The site on TssJ, a type VI secretion system lipoprotein from Enterobacteriaceae, posed a mixed chemical problem. Nonpolar side chains lay among arginines, lysines and acids, so a binder had to cover greasy surface while accommodating nearby charges.

Target sequence: MNRRRIIHYTQLLFMMLVLSSCSTDNQHVTGEKNIKLTINAGKKSNPDTHGRAAPVELFIYALTADDNFTSSDYFTIVKGNNPELKSDITQRRQIILKPGTSRTMDLTTEKEVRYLAVVAAFRNINDAQWNALYALPKQKQKPWYRRILPSSDEPLNVVVSVDQLSVSIIEEVN

Starting sequence of the 70-residue minibinder: DKEKDEEEEEEEEKLMDIIRFLIRQKFLEKYYKNNEKVDEDDLEKLFKLFDEYFDKKPLPILLKIYKKIV

Structure prediction before any mutation:
Amino acid sequence: MNRRRIIHYTQLLFMMLVLSSCSTDNQHVTGEKNIKLTINAGKKSNPDTHGRAAPVELFIYALTADDNFTSSDYFTIVKGNNPELKSDITQRRQIILKPGTSRTMDLTTEKEVRYLAVVAAFRNINDAQWNALYALPKQKQKPWYRRILPSSDEPLNVVVSVDQLSVSIIEEVN
Amino acid sequence: DKEKDEEEEEEEEKLMDIIRFLIRQKFLEKYYKNNEKVDEDDLEKLFKLFDEYFDKKPLPILLKIYKKIV
């Protein structure tokens, strides 16, 4: 059996994998936004009582409105049993980050989503800036020539940063 | 009726939430100190199990556990 047949089989297998991935992504809902979320935990984040950095638990929310979130305390948000706030939440993600690490995730948000919110479970919650909110830009109407191009749906790049006792969320501009 | 004093019941729930939070933070601190190479995905799985275990525990049990890990 010559090497060119082996190469053709690997190309066929690769094409099958691509088609499977493509069919998974074919369920596009009109008006959805694609967000690439990068989350960075500083080397000194979430210090314990001896000043040693510790892993931090993060909760990420996609919200249709901000007022119930901003008027709620930490436990009300994380417990998630307030009906008014619960109705604003379309997605909830929960992760843990070790100090000095980074994680990237992809979010696909419904068109009604107006905000991303992050909550950090700092050990010293009472002295921490434990939440942050980012207002998503309104849906951009693309020029007609961009709608016909394959690269016209670039994801929104959003960065969450966890520092010693604070969390922040901002859009990364190219 | 409503005479279970919604205010008293709400205060007890808040106290239980605080104690679960303190247990969770102490457990994370202690576990990480002994297992610095632990994968974040394994930590996330562990805390999912933590929540399932502690979610329904009554206040006296939570206090007993907290005192043992402090």

The binder's first helix ran past target F75, R123 and P55, then a loop led to a second helix beside the target strand carrying I96. Each variant was compared with the parent sequence, the best design up to that point. All structures and binding effects were computed, not measured.

## Variant 1: N35->G

On this prediction, N35->G would make binding weaker. Neither residue at this binder loop position held a steady contact with the target, though binder E40 lost its hydrogen bond to target T101. Glycine may have loosened the loop, but the contacts gave no clear explanation.

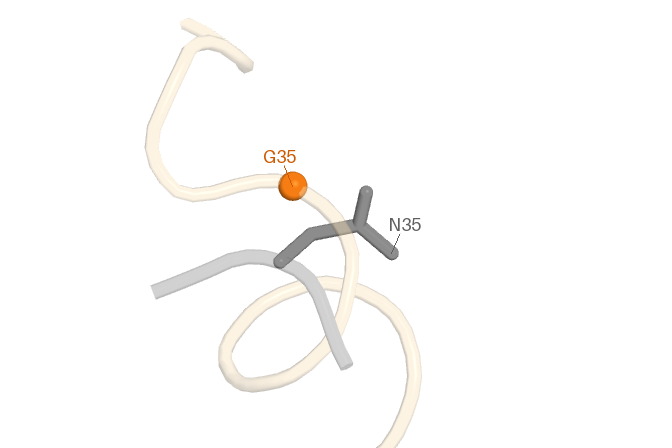
N35->G, with no target residue near enough to draw; close-ups show the old side chain gray, the new one orange and target residues blue. Dashes in these pictures mark polar contacts in a single prediction; the text counts only contacts that most of the models share.

## Variant 2: E40->Q

E40->Q made predicted binding weaker. In the second helix, glutamate had packed against target L97 and K98 and hydrogen-bonded to T101 and the K98 backbone. Glutamine instead bonded to the I96 backbone and lay against R103. A neutral amide probably suited this basic neighborhood less well.

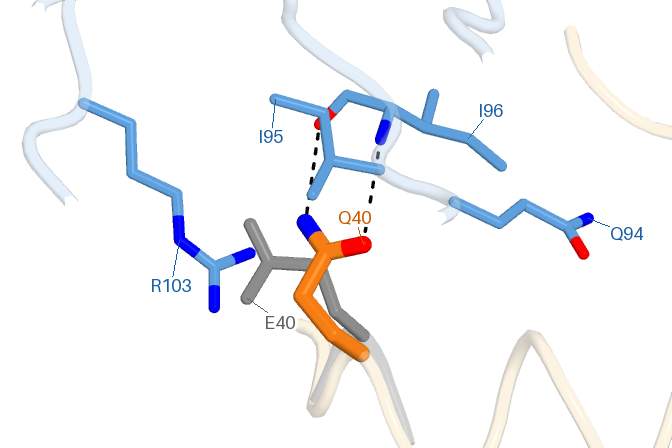
E40->Q near target Q94, I95, I96 and R103, with the old binder overlaid on the new pose.

## Variant 3: I18->L

The I18->L variant's predicted affinity was maintained. Both isomers packed from the first helix against target F75, suggesting that this nonpolar contact tolerated either branching pattern. The parent kept isoleucine.

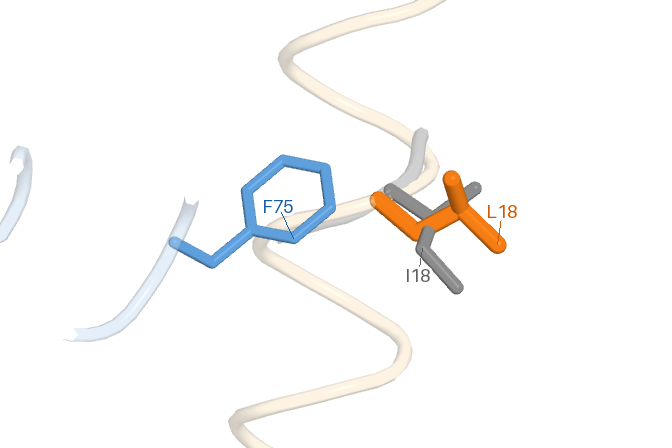
I18->L beside target F75.

## Variant 4: E36->D

By this calculation, E36->D would weaken binding. The loop glutamate had formed a salt bridge with target R52, whereas aspartate made no lasting contact. It had the same charge but, one methylene shorter, apparently lacked the reach.

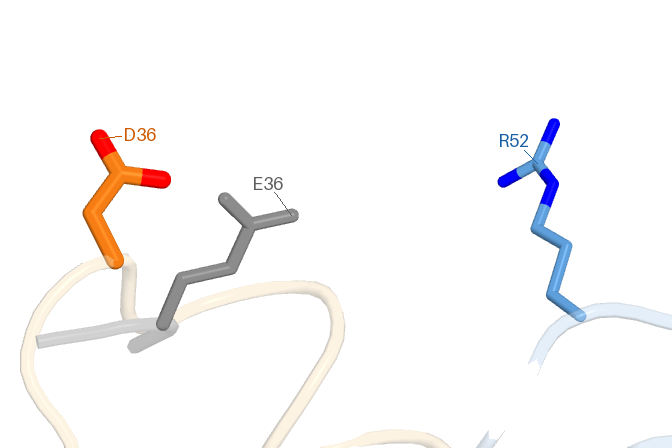
E36->D near target R52.

## Variant 5: Y32->E

Y32->E made modelled binding far weaker. Late in the first helix, tyrosine had rested on target P55, K98 and P99. With glutamate, the binder could not be placed reliably, so its new contacts were unknown. A carboxylate was presumably a poor replacement for a broad ring against prolines.

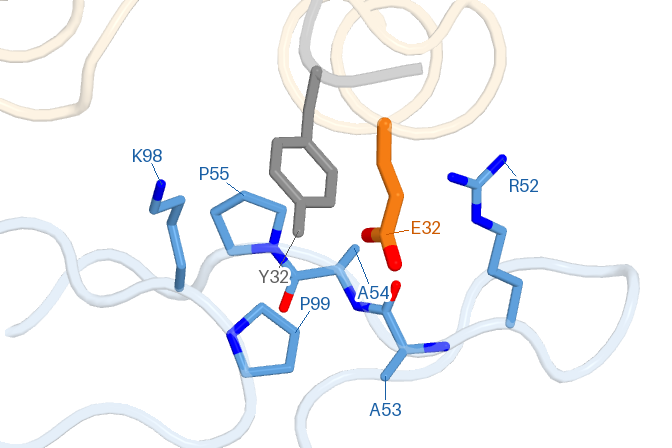
Y32->E overlaid on the earlier design's pose, near target R52, A53, A54, P55, K98 and P99.

## Variant 6: Y32->F

The Y32->F variant's computed affinity decreased. Phenylalanine still packed against target P55 and K98 but no longer against P99. The milder loss suggested that the ring did much of the work, with the hydroxyl perhaps extending its coverage.

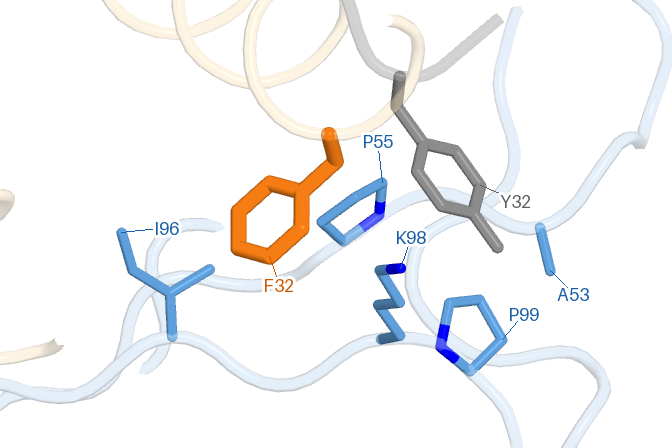
Y32->F among target A53, P55, I96, K98 and P99.

## Variant 7: V38->L

In the model, V38->L would make binding weaker. This loop position hydrogen-bonded to target K98 through its backbone, and leucine preserved that bond. Binder E40, however, came away from target L97, so the larger side chain may have disturbed the local fit.

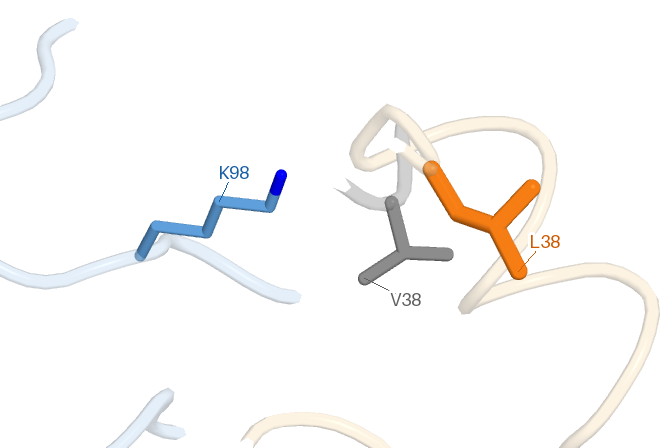
V38->L beside target K98.

## Variant 8: E44->F

E44->F made predicted binding stronger. In the second helix, glutamate had packed on target I95 and I96, hydrogen-bonded to the I96 backbone and paired with R103. Phenylalanine gave up the polar interactions and covered Q94, I95 and I96, probably burying the strand's nonpolar surface better.

Contacts shifted elsewhere too. Binder F21 gained target A121, F122 and R123, while binder V38 lost its bond to target K98. This variant became the parent sequence.

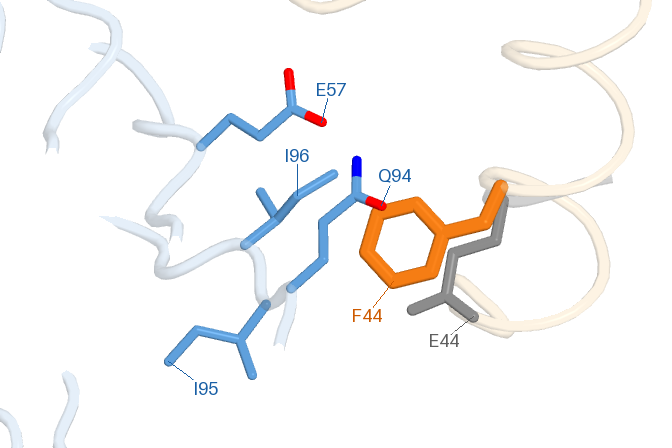
E44->F near target E57, Q94, I95 and I96, with the old binder overlaid on the new pose.

## Variant 9: F47->H

The F47->H variant's expected affinity was essentially unchanged. In the new parent, this second-helix phenylalanine lay against target E57; histidine lay against I96 instead. A smaller, more polar ring seemed acceptable, but the parent kept phenylalanine.

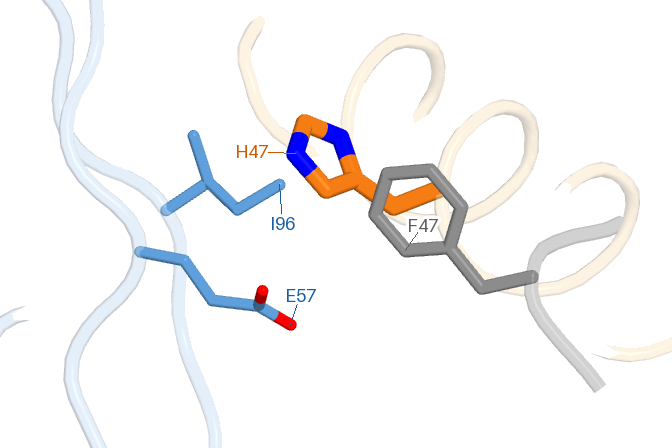
F47->H near target E57 and I96.

## Variant 10: E52->M

On this prediction, E52->M would leave binding about the same. Neither side chain at this second-helix position engaged the target consistently, which probably explained why removing the charge mattered little. The mutation was not retained.

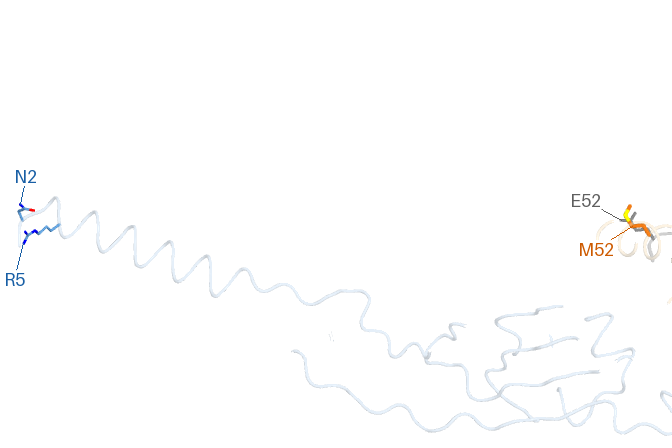
E52->M near target N2 and R5.

## Variant 11: E40->D

E40->D weakened computed binding. In the current parent, binder E40 hydrogen-bonded to the target's I96 backbone and formed a salt bridge with R103. Aspartate kept only the salt bridge. Together with the earlier glutamine result, this suggested that both charge and length mattered.

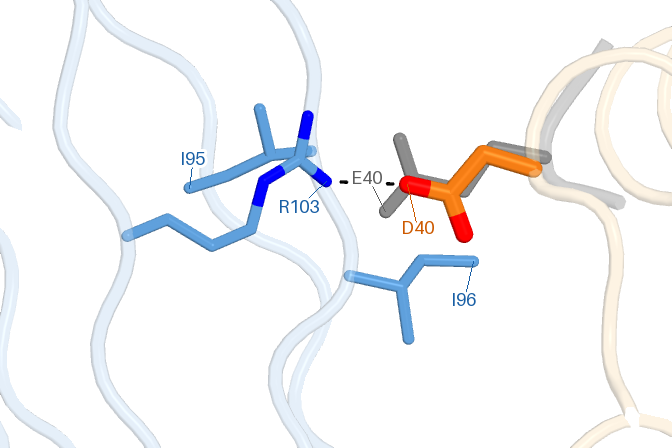
E40->D beside target I95, I96 and R103.

## Variant 12: D55->G

The D55->G variant's modelled affinity held level. This second-helix position had no persistent target contact before or after. Glycine usually destabilizes helices, but no cost was evident here, and the parent stayed as it was.

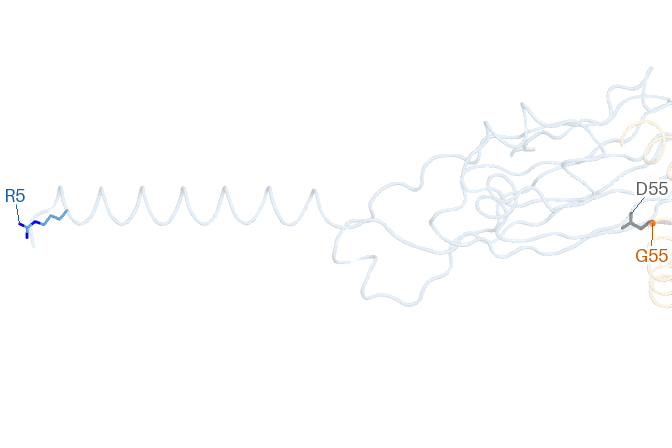
D55->G near target R5.

## Variant 13: F21->Y

According to the model, F21->Y would make little difference to binding. From the first helix, phenylalanine had packed against target Y74, F75, A121, F122, R123 and I125. Tyrosine retained Y74, F75 and I125 and hydrogen-bonded to the F122 backbone. The new bond may have merely offset the lost packing, and phenylalanine stayed.

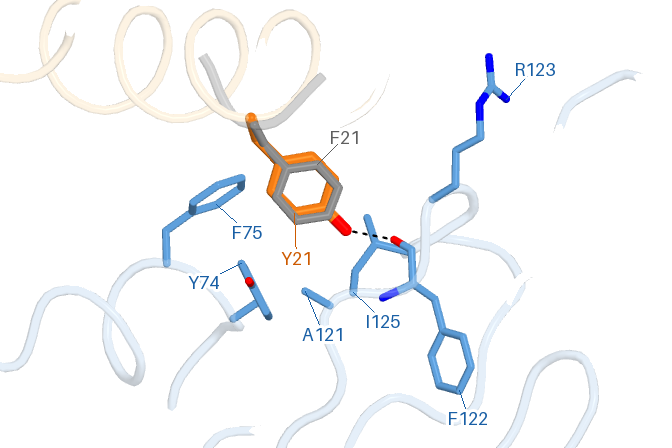
F21->Y among target Y74, F75, A121, F122, R123 and I125.

## Variant 14: F47->P

F47->P made predicted binding weaker. Proline touched target Q94 and I96 in place of E57, while binder F21 lost target F122 and I125. Unlike histidine, proline cannot donate a backbone hydrogen bond, so it may have distorted the second helix and shifted the interface.

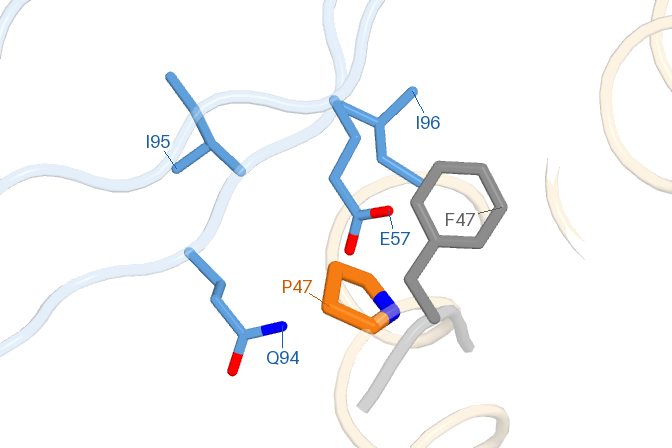
F47->P near target E57, Q94, I95 and I96, with the old binder overlaid on the new pose.

## Variant 15: K26->E

The K26->E variant's predicted affinity increased. This first-helix lysine had sat near the like charge of target R123 in the starting design and made no steady contact in the current parent. Glutamate packed against R123 and formed a salt bridge with it, the likely source of the gain. The mutation joined F44 in the parent sequence.

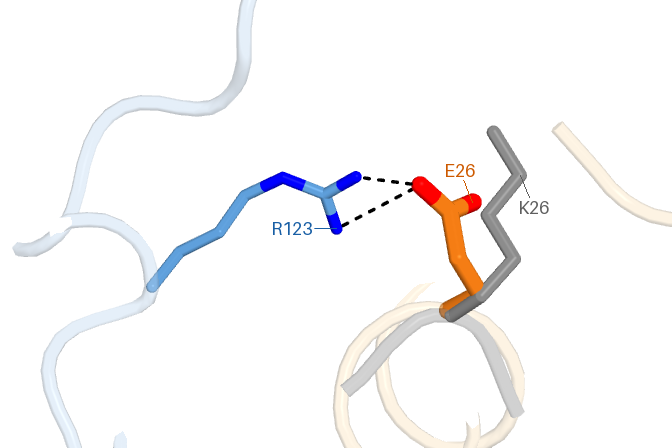
K26->E beside target R123.

## Variant 16: F21->H

On this prediction, F21->H would strengthen binding. Histidine kept phenylalanine's packing on target Y74, F75 and A121, gave up that on F122, R123 and I125, and hydrogen-bonded to the F122 backbone. Binder Q25 also gained a bond to the target's A121 backbone and contact with R123.

Tyrosine had bonded to F122 without benefit, so that bond alone seemed an insufficient explanation. The smaller ring may have let Q25 settle in, although histidine, unlike tyrosine, was tested with E26 present. This mutation was kept.

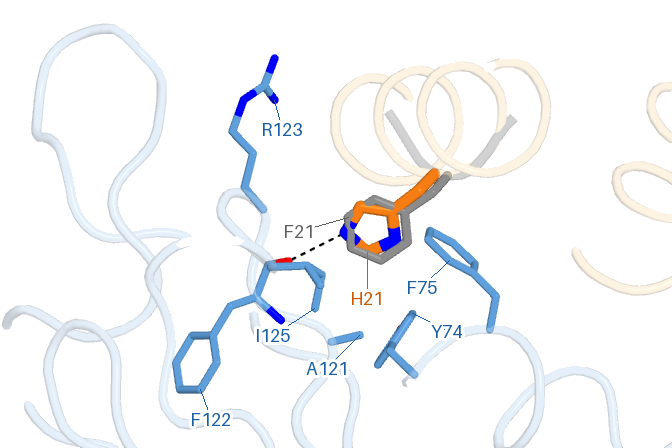
F21->H among target Y74, F75, A121, F122, R123 and I125.

## What the predictions favored

The best design combined E44->F, K26->E and F21->H. Its interface was modelled with confidence, and its predicted binding was far stronger than that of the starting design.

Final sequence: DKEKDEEEEEEEEKLMDIIRHLIRQEFLEKYYKNNEKVDEDDLFKLFKLFDEYFDKKPLPILLKIYKKIV

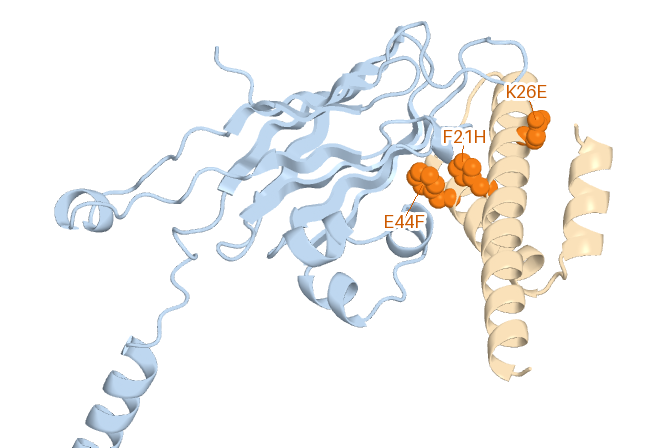
The final complex, with the target pale blue, the binder pale orange and side chains that differ from the start as orange spheres.

The predictions favored rings against the target's nonpolar surfaces: tyrosine at binder position 32 over target P55 and K98, and phenylalanine at 44 over the Q94 to I96 strand. Position 21 did best with histidine, which could pack against target Y74 and F75 while bonding to the backbone nearby. Position 18 accepted isoleucine or leucine, and 47 either phenylalanine or histidine.

Around this packing, they favored glutamates facing target arginines: binder 26 for R123, 40 for R103 and, at least in the starting pose, 36 for R52. The changes to avoid were shortening the acids at 36 or 40, neutralizing 40, placing glycine at 35 or leucine at 38 in the loop, putting proline at 47 and, above all, trading the ring at 32 for a carboxylate.